# Swap by swap: a nanobody against a bacterial protein

The target is phosphatidylinositol-4-phosphate 5-kinase from *Allomuricauda eckloniae*.

Target sequence: MIQKQLKHKTAGEYLTFTNAKGSQMHYVGQVKNGKANGFGVAILSTGSRYVGDWKDNQRNGEGSFYWADGEYYTGHYVNDKRSGKGTYHWPNGEKFVGFWKDDERTGEGAFYGKKGDLVASGVWNHDELVVTNKP

Starting nanobody, numbered sequentially along the chain: EVQLVESGGGLVQPGGSLRLSCAASGFIFLMYAMAWFRQAPGKEREFVAESKSGDSTSYGASVVGRFTMSRDDSKNTVYLQMNSLRAEDTAVYYCAARPKLHHTWIYAYWGQGTLVTVSS

This is the structural model for those sequences.
């Protein structure tokens, strides 16, 4: 509880750095040893935005990533990759709720249509539904 | 088994029009982005258009304004309306599918292609 409140109250230091894919990041948030560490916000040169936890200039912990086209992910990150529990949203209202590993849907999950209806659920591997639950 | 089956190719005069179809089966269509690619003889495969969910369509620079992609989720089918055709549009046109996520994963499924020839 108190740790989350302190994260929100921290005035940010400004950093610029380049990610592994060559995108320049404009970061405001908590800094340790000259690197993004703790809670912060980054705007990427691609127009995408991340809000959440950081460790040594990498997304790590809980966070949300917003693409310029309105798609976004909210959930866990490990070393700049979606990993663990997370939800992916499309602008039309569709969403996937489930587990991730190394940026891919892996484990239990469900895909919901734009009206909130369950379209498919089951077990995913490398972004493919490999075991389908019956409705 | 995943199948993507293109149809509608053929011979057409410059300035003419053609409509391609791609029927998909073997996967949950709503979870995939659908795309058209083309490959002319001796050239690399070129992106033509992609549709994620009916309202999201993008086009290659060489076809924008002339081609219109559409998607019918109730029929698991995508279409490519090609207008104002030119000789440089001559190619085999391929339908392709990928999970509709933002990441570096490329198209997992491909059709066999349909030939479009633009010639007088």
């Amino acid at each position: 509880m108190i740790q989350k409140q302190l994260k929100h109250k921290t005035a940010g230091e400004y950093l610029t750095f380049t990610n592994a894919k060559g995108s320049q990041m404009h970061y405001v948030g908590q800094v340790k040893n000259g690197k993004a560490n703790g809670f912060g916000v980054a705007i990427l040169s691609t127009g995408s935005r991340y809000v959440g936890d950081w460790k040594d200039n990498q997304r790590n912990g809980e966070g949300s990533f917003y693409w310029a086209d309105g798609e976004y992910y909210t959930g866990h990150y490990v070393n700049d990759k979606r990993s663990g529990k997370g939800t992916y949203h499309w602008p039309n209202g569709e969403k996937f709720v489930g587990f991730w590993k190394d940026d891919e849907r892996t484990g239990e999950g469900a895909f919901y249509g734009k009206k909130g209806d369950l379209v498919a659920s089951g077990v995913w591997n490398h972004d493919e539904l490999v075991v389908t639950n019956k409705p | 088994e995943v199948q993507l089956v293109e149809s509608g190719g053929g011979l057409v005069q410059p300035g003419g029009s053609l409509r391609l179809s791609c029927a998909a089966s073997g996967f949950i269509f709503l979870m995939y982005a659908m795309a058209w690619f083309r490959q002319a003889p001796g050239k690399e495969r070129e992106f033509v258009a992609e549709s994620k969910s009916g309202d999201s369509t993008s086009y290659g620079a060489s076809v924008v304004g002339r081609f219109t992609m559409s998607r019918d989720d109730s029929k698991n089918t995508v279409y490519l309306q090609m207008n104002s055709l030119r000789a440089e549009d001559t190619a085999v046109y391929y339908c392709a599918a990928r999970p509709k996520l933002h990441h570096t994963w490329i198209y997992a499924y491909w059709g066999q292609g349909t030939l479009v020839t633009v010639s007088s």

All structures and binding effects here are inferred by computation rather than observed.

## Round 1

The binder swaps are L30->R, L101->I and H103->R. Originally, L30 touches target V119, L101 rests against target Y88, W90, R105 and D127, and H103 hydrogen-bonds to D127.

This variant is predicted to bind less tightly than the current lead, the starting design. Binder R30 pairs with target D117, I101 trades target D127 for W100, and R103 reaches target W67, D69 and E71. These plausible contacts do not explain the loss.

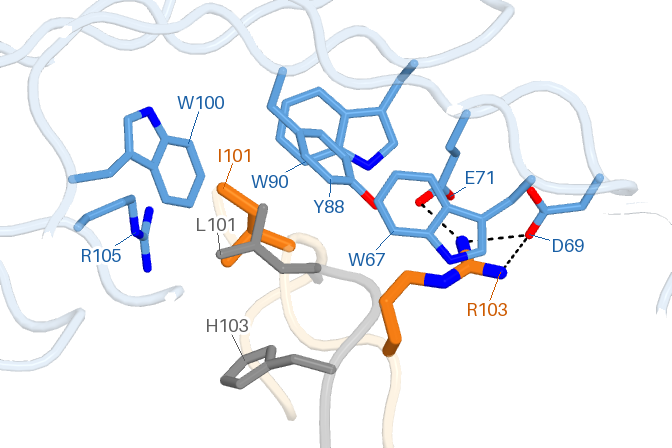
L101->I and H103->R (old side chains gray, new orange) near target W67, D69, E71, Y88 and W90 (blue). The close-ups each come from a single predicted structure, whose polar contacts are dashed; the text follows the consensus of the predictions, so the two can differ.

## Round 2

Next come L30->W, K100->I, L101->I and Y109->F. Besides the leucines' contacts, binder K100 lies against target W90 and F111 and salt-bridges to E94, while binder Y109 hydrogen-bonds to target E128.

Predicted engagement fades sharply, and no reliable pose emerges. Lysine suits its site by offering both a greasy stem and a charged tip, so its removal may contribute.

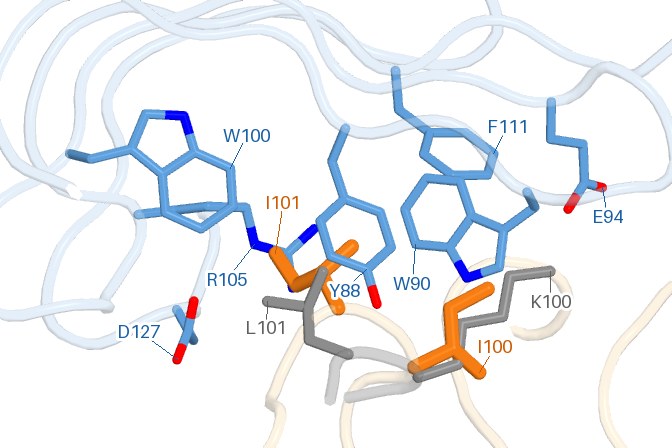
L101->I and K100->I, overlaid on the earlier pose, near target W90, E94 and F111.

## Round 3

This round combines M31->I, L101->I, H102->L and H103->R. Binder M31 touches target F111, W124 and L129; binder H102 contacts target W67, D69, E71 and Y88.

The predicted outcome is a large loss of affinity. The binder shifts, with R103 taking over H102's acidic patch and L102 moving to target D127. Binder I31 keeps only F111, suggesting that it lacks methionine's reach.

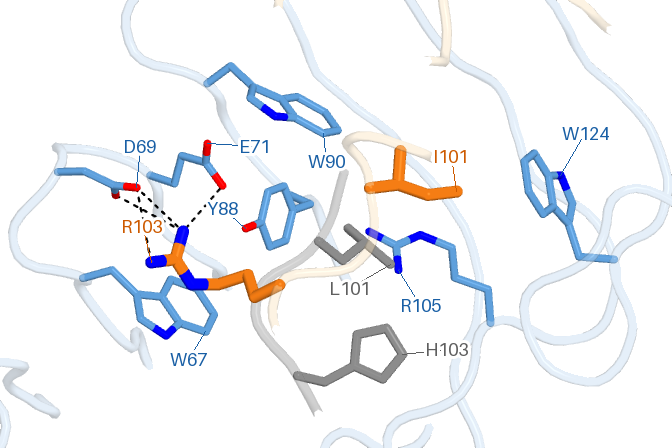
L101->I and H103->R near target W67, D69, E71, W90 and R105.

## Round 4

The swaps are Y32->V, L101->Y, T104->P and W105->Q. Of these binder residues, only L101 is well engaged; Y32 grazes target E128.

This variant is expected to bind far less tightly than the lead and cannot be placed reliably. Tyrosine may crowd the leucine's site, or proline may distort the CDR3 loop.

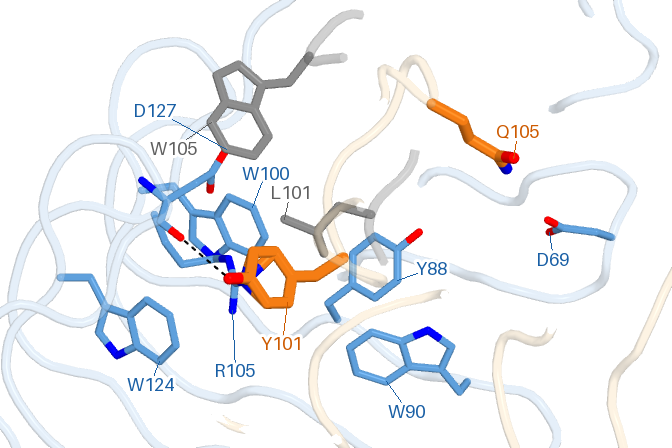
L101->Y and W105->Q near target Y88, W90, W100 and R105.

## Round 5

M31->Y, L101->E and H103->K alter two hydrophobic binder contacts and the hydrogen bond to target D127.

Modelled engagement drops steeply, leaving no dependable pose. Burying glutamate among aromatic rings could be costly, since the charge must shed its water.

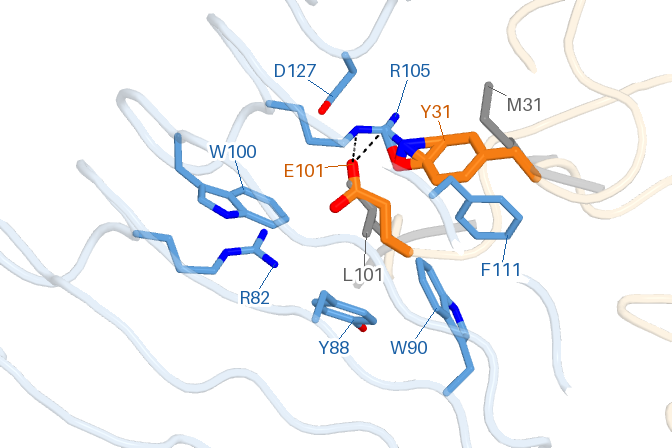
L101->E and M31->Y near target Y88, W90, R105 and F111.

## Round 6

Y32->E, K100->M and L101->E change a peripheral binder residue and both residues lying against target W90.

The prediction is a large affinity loss, with no trustworthy placement. Removing the partner of target E94 while adding acids near an acidic surface may be responsible.

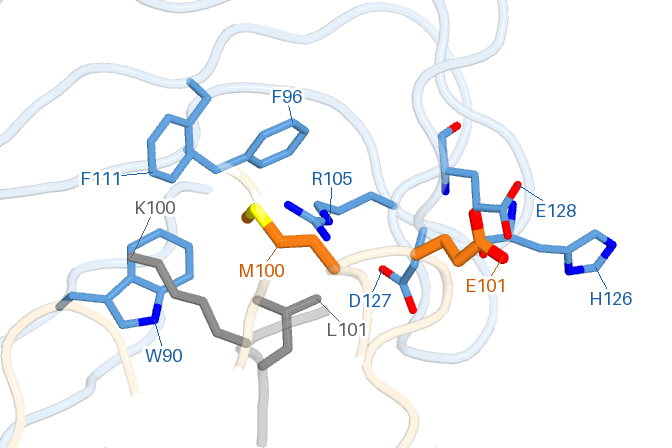
K100->M and L101->E, overlaid on the earlier pose, near target W90, R105 and F111.

## Round 7

Here the binder receives L30->S, M31->D, P99->Y and K100->N. P99 only brushes target R105 and D127, while the others cover target residues including V119, F111 and W90.

The variant is predicted to bind much less tightly, and its pose is uncertain. Short polar side chains probably cover this hydrophobic surface poorly.

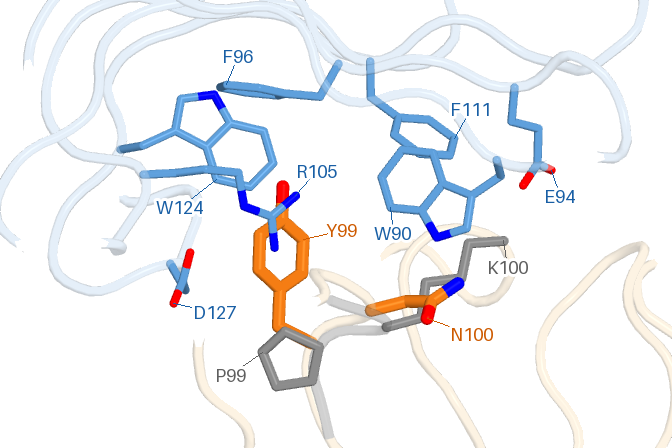
P99->Y and K100->N, overlaid on the earlier pose, near target W90, E94 and R105.

## Round 8

The swaps are I28->V, K100->W, L101->Y and H102->M. Binder I28 skims target V119, A120 and L129; the other three span target W67, Y88 and W90.

Computed engagement falls heavily, with no credible pose. Bulky rings may not fit here, and the charge facing target E94 is again gone.

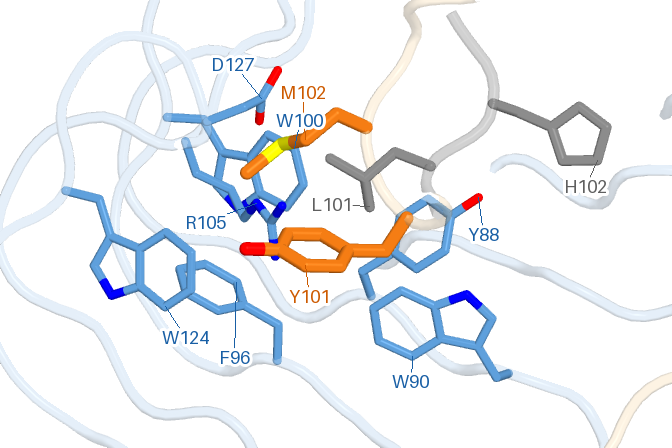
L101->Y and H102->M, overlaid on the earlier pose, near target Y88, W90 and W100.

## Round 9

This round tries L30->I, S53->N, H102->R and Y109->V. Binder L30 touches target V119, and S53, H102 and Y109 hydrogen-bond to target N92, D69 and E128, respectively.

A large loss of affinity is predicted. Binder R102 salt-bridges to D69, but hydrogen bonds to target Y88, N92 and E128 disappear, perhaps outweighing that gain.

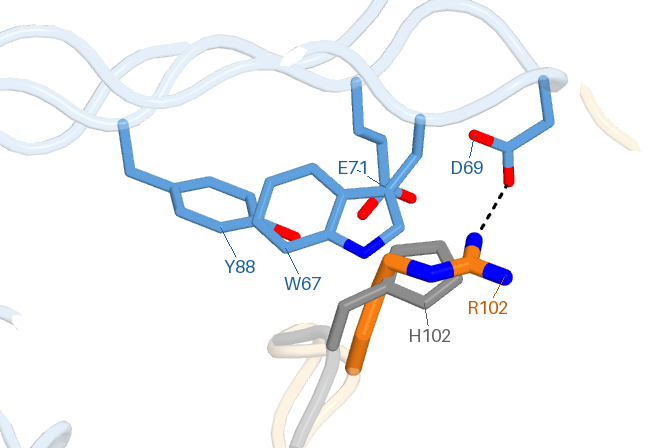
H102->R near target W67, D69, E71 and Y88.

## Round 10

L101->I, H102->L and H103->R return, now with W105->D. The first three contact the target's aromatic and acidic residues, whereas binder W105 has no steady partner.

This variant is predicted to bind about as tightly as the lead, which stays. The pose shifts, again placing binder R103 at target D69 and E71. Keeping M31, adding D105, or both could explain the contrast with round 3.

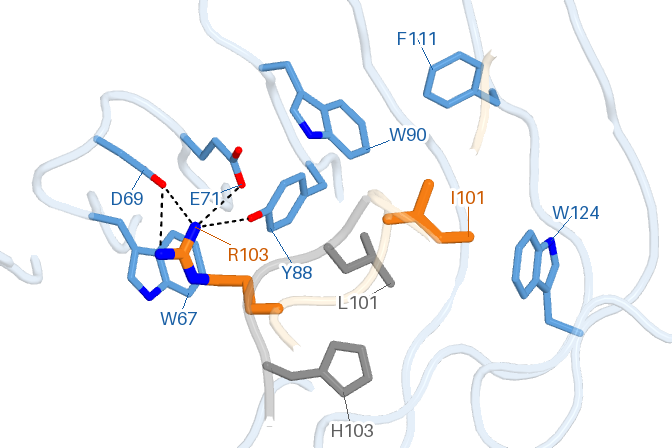
L101->I and H103->R, with the old binder overlaid on the new pose, near target W67, D69, E71 and W90.

## Round 11

The swaps are S53->N, L101->I, H103->R and I106->D. Binder S53 and H103 hydrogen-bond to target N92 and D127, L101 sits against target Y88 and W90, and I106 has no stable contact.

Predicted engagement intensifies, and all four swaps enter the current lead. Binder I101 reaches target W100, R103 salt-bridges to target E104 and D127, and N53 only grazes N92. Round 1 shared two of these swaps, so context evidently matters, although D106 makes no steady contact.

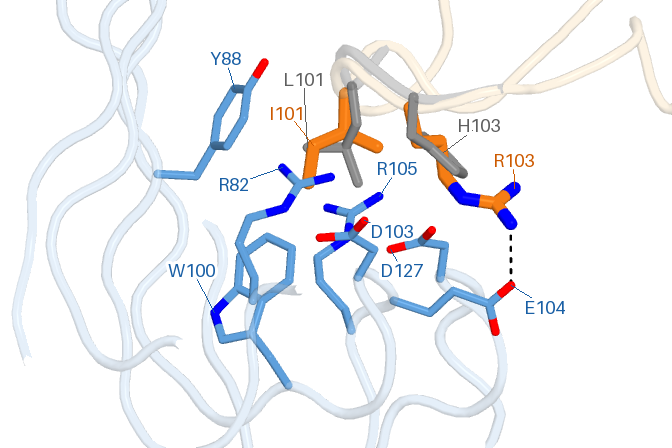
L101->I and H103->R near target Y88, W100, E104, R105 and D127.

## Round 12

G54->V, S56->N, S58->K and P99->D change three binder CDR2 residues without steady contacts and the proline that brushes target R105.

The predicted outcome is a gain of affinity, and all four are carried forward. Binder D99 now salt-bridges to R105, and the unchanged D55 to target K114. Either pairing could contribute.

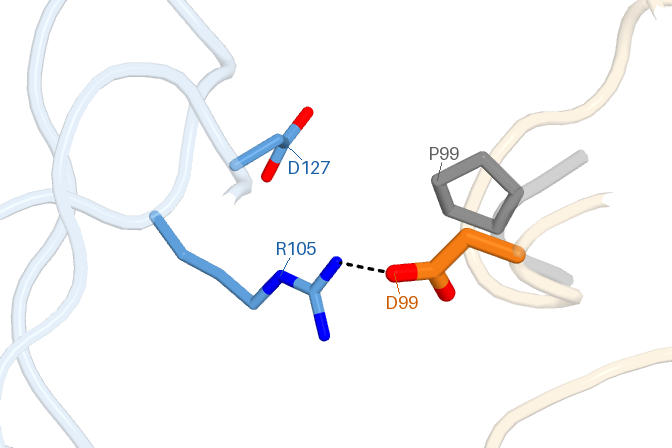
P99->D near target R105 and D127.

## Round 13

Next are L30->F, M31->F, K52->N and I101->F. Binder K52 pairs with target E71, while the others touch target residues including V119, F111 and Y88.

This variant is expected to bind far less tightly than the current lead and has no reliable pose. Rigid rings may overfill sites suited to aliphatic chains, and asparagine cannot keep the salt bridge.

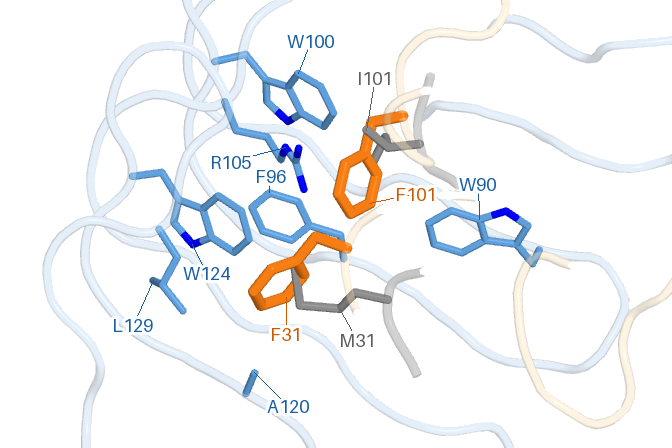
I101->F and M31->F near target W90, F96, W100 and W124.

## Round 14

The swaps are L30->R, H102->L and W105->D. Binder L30 touches target V119, H102 now hydrogen-bonds to target D127, and W105 remains unengaged.

Modelled engagement strengthens, making this the current lead. Binder R30 keeps V119 and adds a salt bridge to target D117, while L102 rests against D127. Binder N53 and D55 gain hydrogen bonds to target N92, and N53 another to target E94. All three swaps appeared earlier in variants that brought no gain, so their value probably depends on their neighbors.

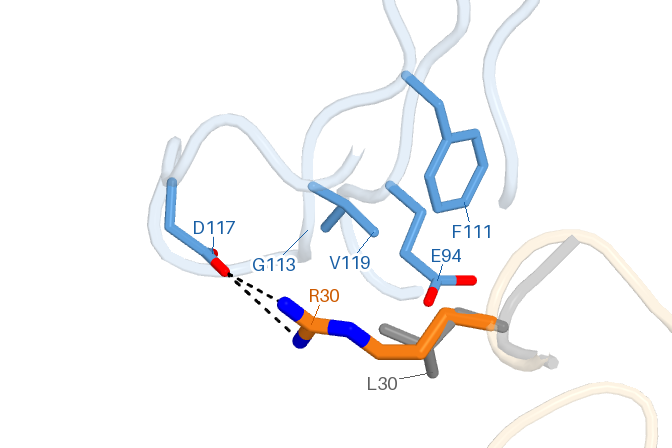
L30->R near target D117 and V119.

## Round 15

This round makes K52->W, N53->D, D55->E and R103->E. Binder K52 and R103 both pair with target D69 and E71, N53 bonds to target N92 and E94, and D55 pairs with target K114.

The prediction is a large loss of affinity. Binder E103 turns to target R82 and R105, and D53 sits near the like-charged E94. Leaving D69 and E71 without their positive partners probably costs more than the new salt bridges return.

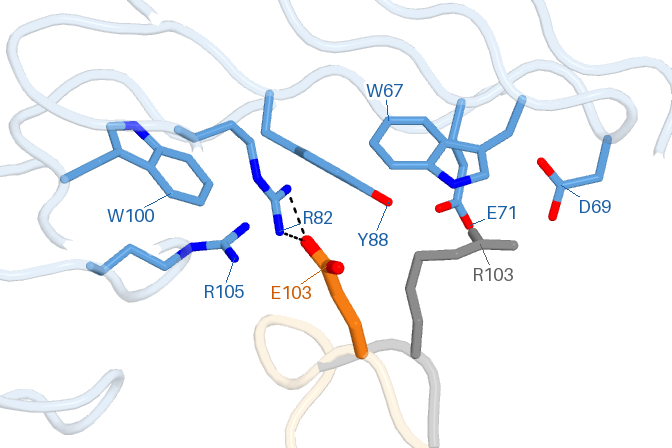
R103->E near target D69, E71, R82 and R105.

## Round 16

K52->T, L102->G and R103->I replace the same two positive binder residues and the leucine against target D127.

Predicted engagement fades markedly. Binder G102 and I103 hold no steady contacts, and T52 scarcely reaches the target. This again points to the acidic patch, though glycine may also loosen the loop.

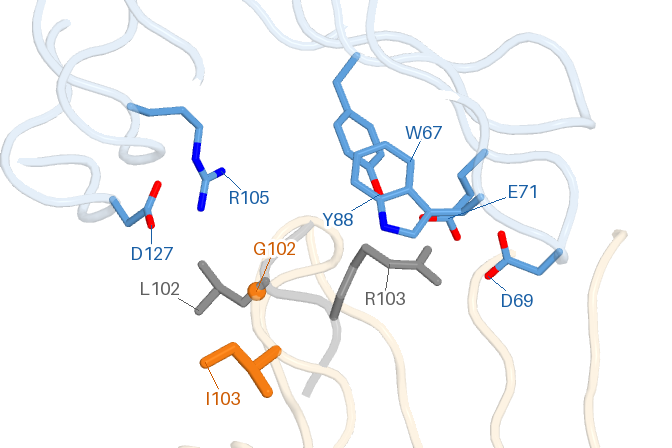
R103->I and L102->G near target W67, D69, E71 and D127.

## Round 17

The swaps are I28->T, R30->E and I101->L. Binder I28 touches target A120, R30 pairs with target D117, and I101 nestles among target Y88, W90, F96, W100 and R105.

This variant is predicted to bind about as tightly as the current lead, which is retained. Binder T28 keeps A120, L101 loses W100, and E30 loses D117 and nears target E94 but still touches V119. The D117 salt bridge therefore seems dispensable.

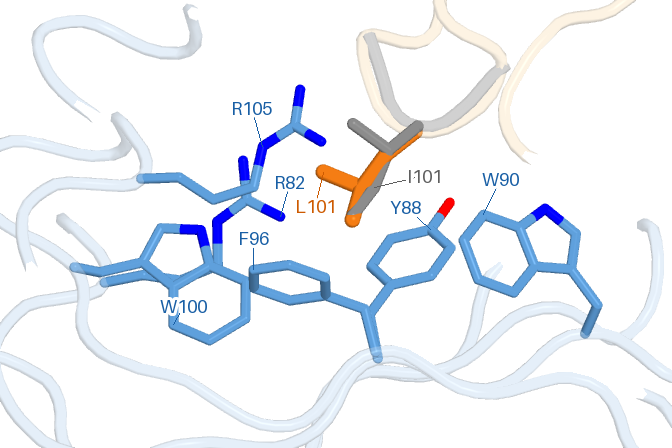
I101->L near target Y88, W90, F96 and W100.

## What the target wants

The best design comes from round 14 and carries the swaps of rounds 11, 12 and 14. It is predicted to bind far better than the start, with a confidently modelled interface.

Final sequence: EVQLVESGGGLVQPGGSLRLSCAASGFIFRMYAMAWFRQAPGKEREFVAESKNVDNTKYGASVVGRFTMSRDDSKNTVYLQMNSLRAEDTAVYYCAARDKILRTDDYAYWGQGTLVTVSS

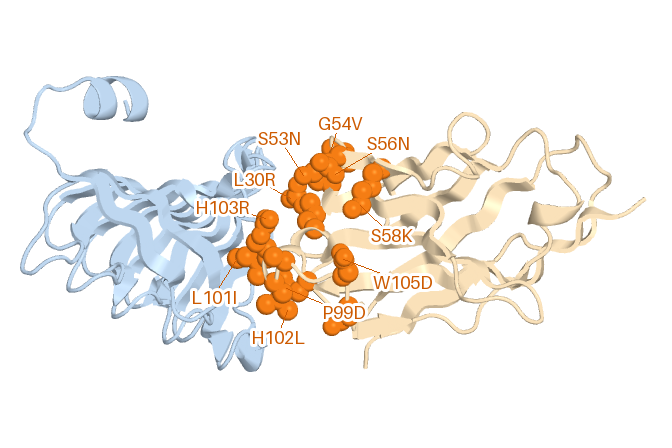
The final complex, with the target pale blue, the binder pale orange and side chains that differ from the start as orange spheres.

The predictions favor an aliphatic center on the binder: isoleucine or leucine at 101 against target Y88, W90 and F96, methionine at 31 against target F111 and W124, and lysine at 100 lying across target W90 to reach E94.

Around that center, they favor complementary charges. Binder K52 and R103 face target D69 and E71, while binder D99 and D55 meet target R105 and K114, respectively. Binder N53 supplies hydrogen bonds, and position 30 appears to tolerate either charge while touching target V119.

They disfavor aromatic or acidic residues at binder 31 and 101, replacing K100, and removing the positive charges at 52 and 103. Because every round combines swaps, these preferences are inferred from recurring patterns.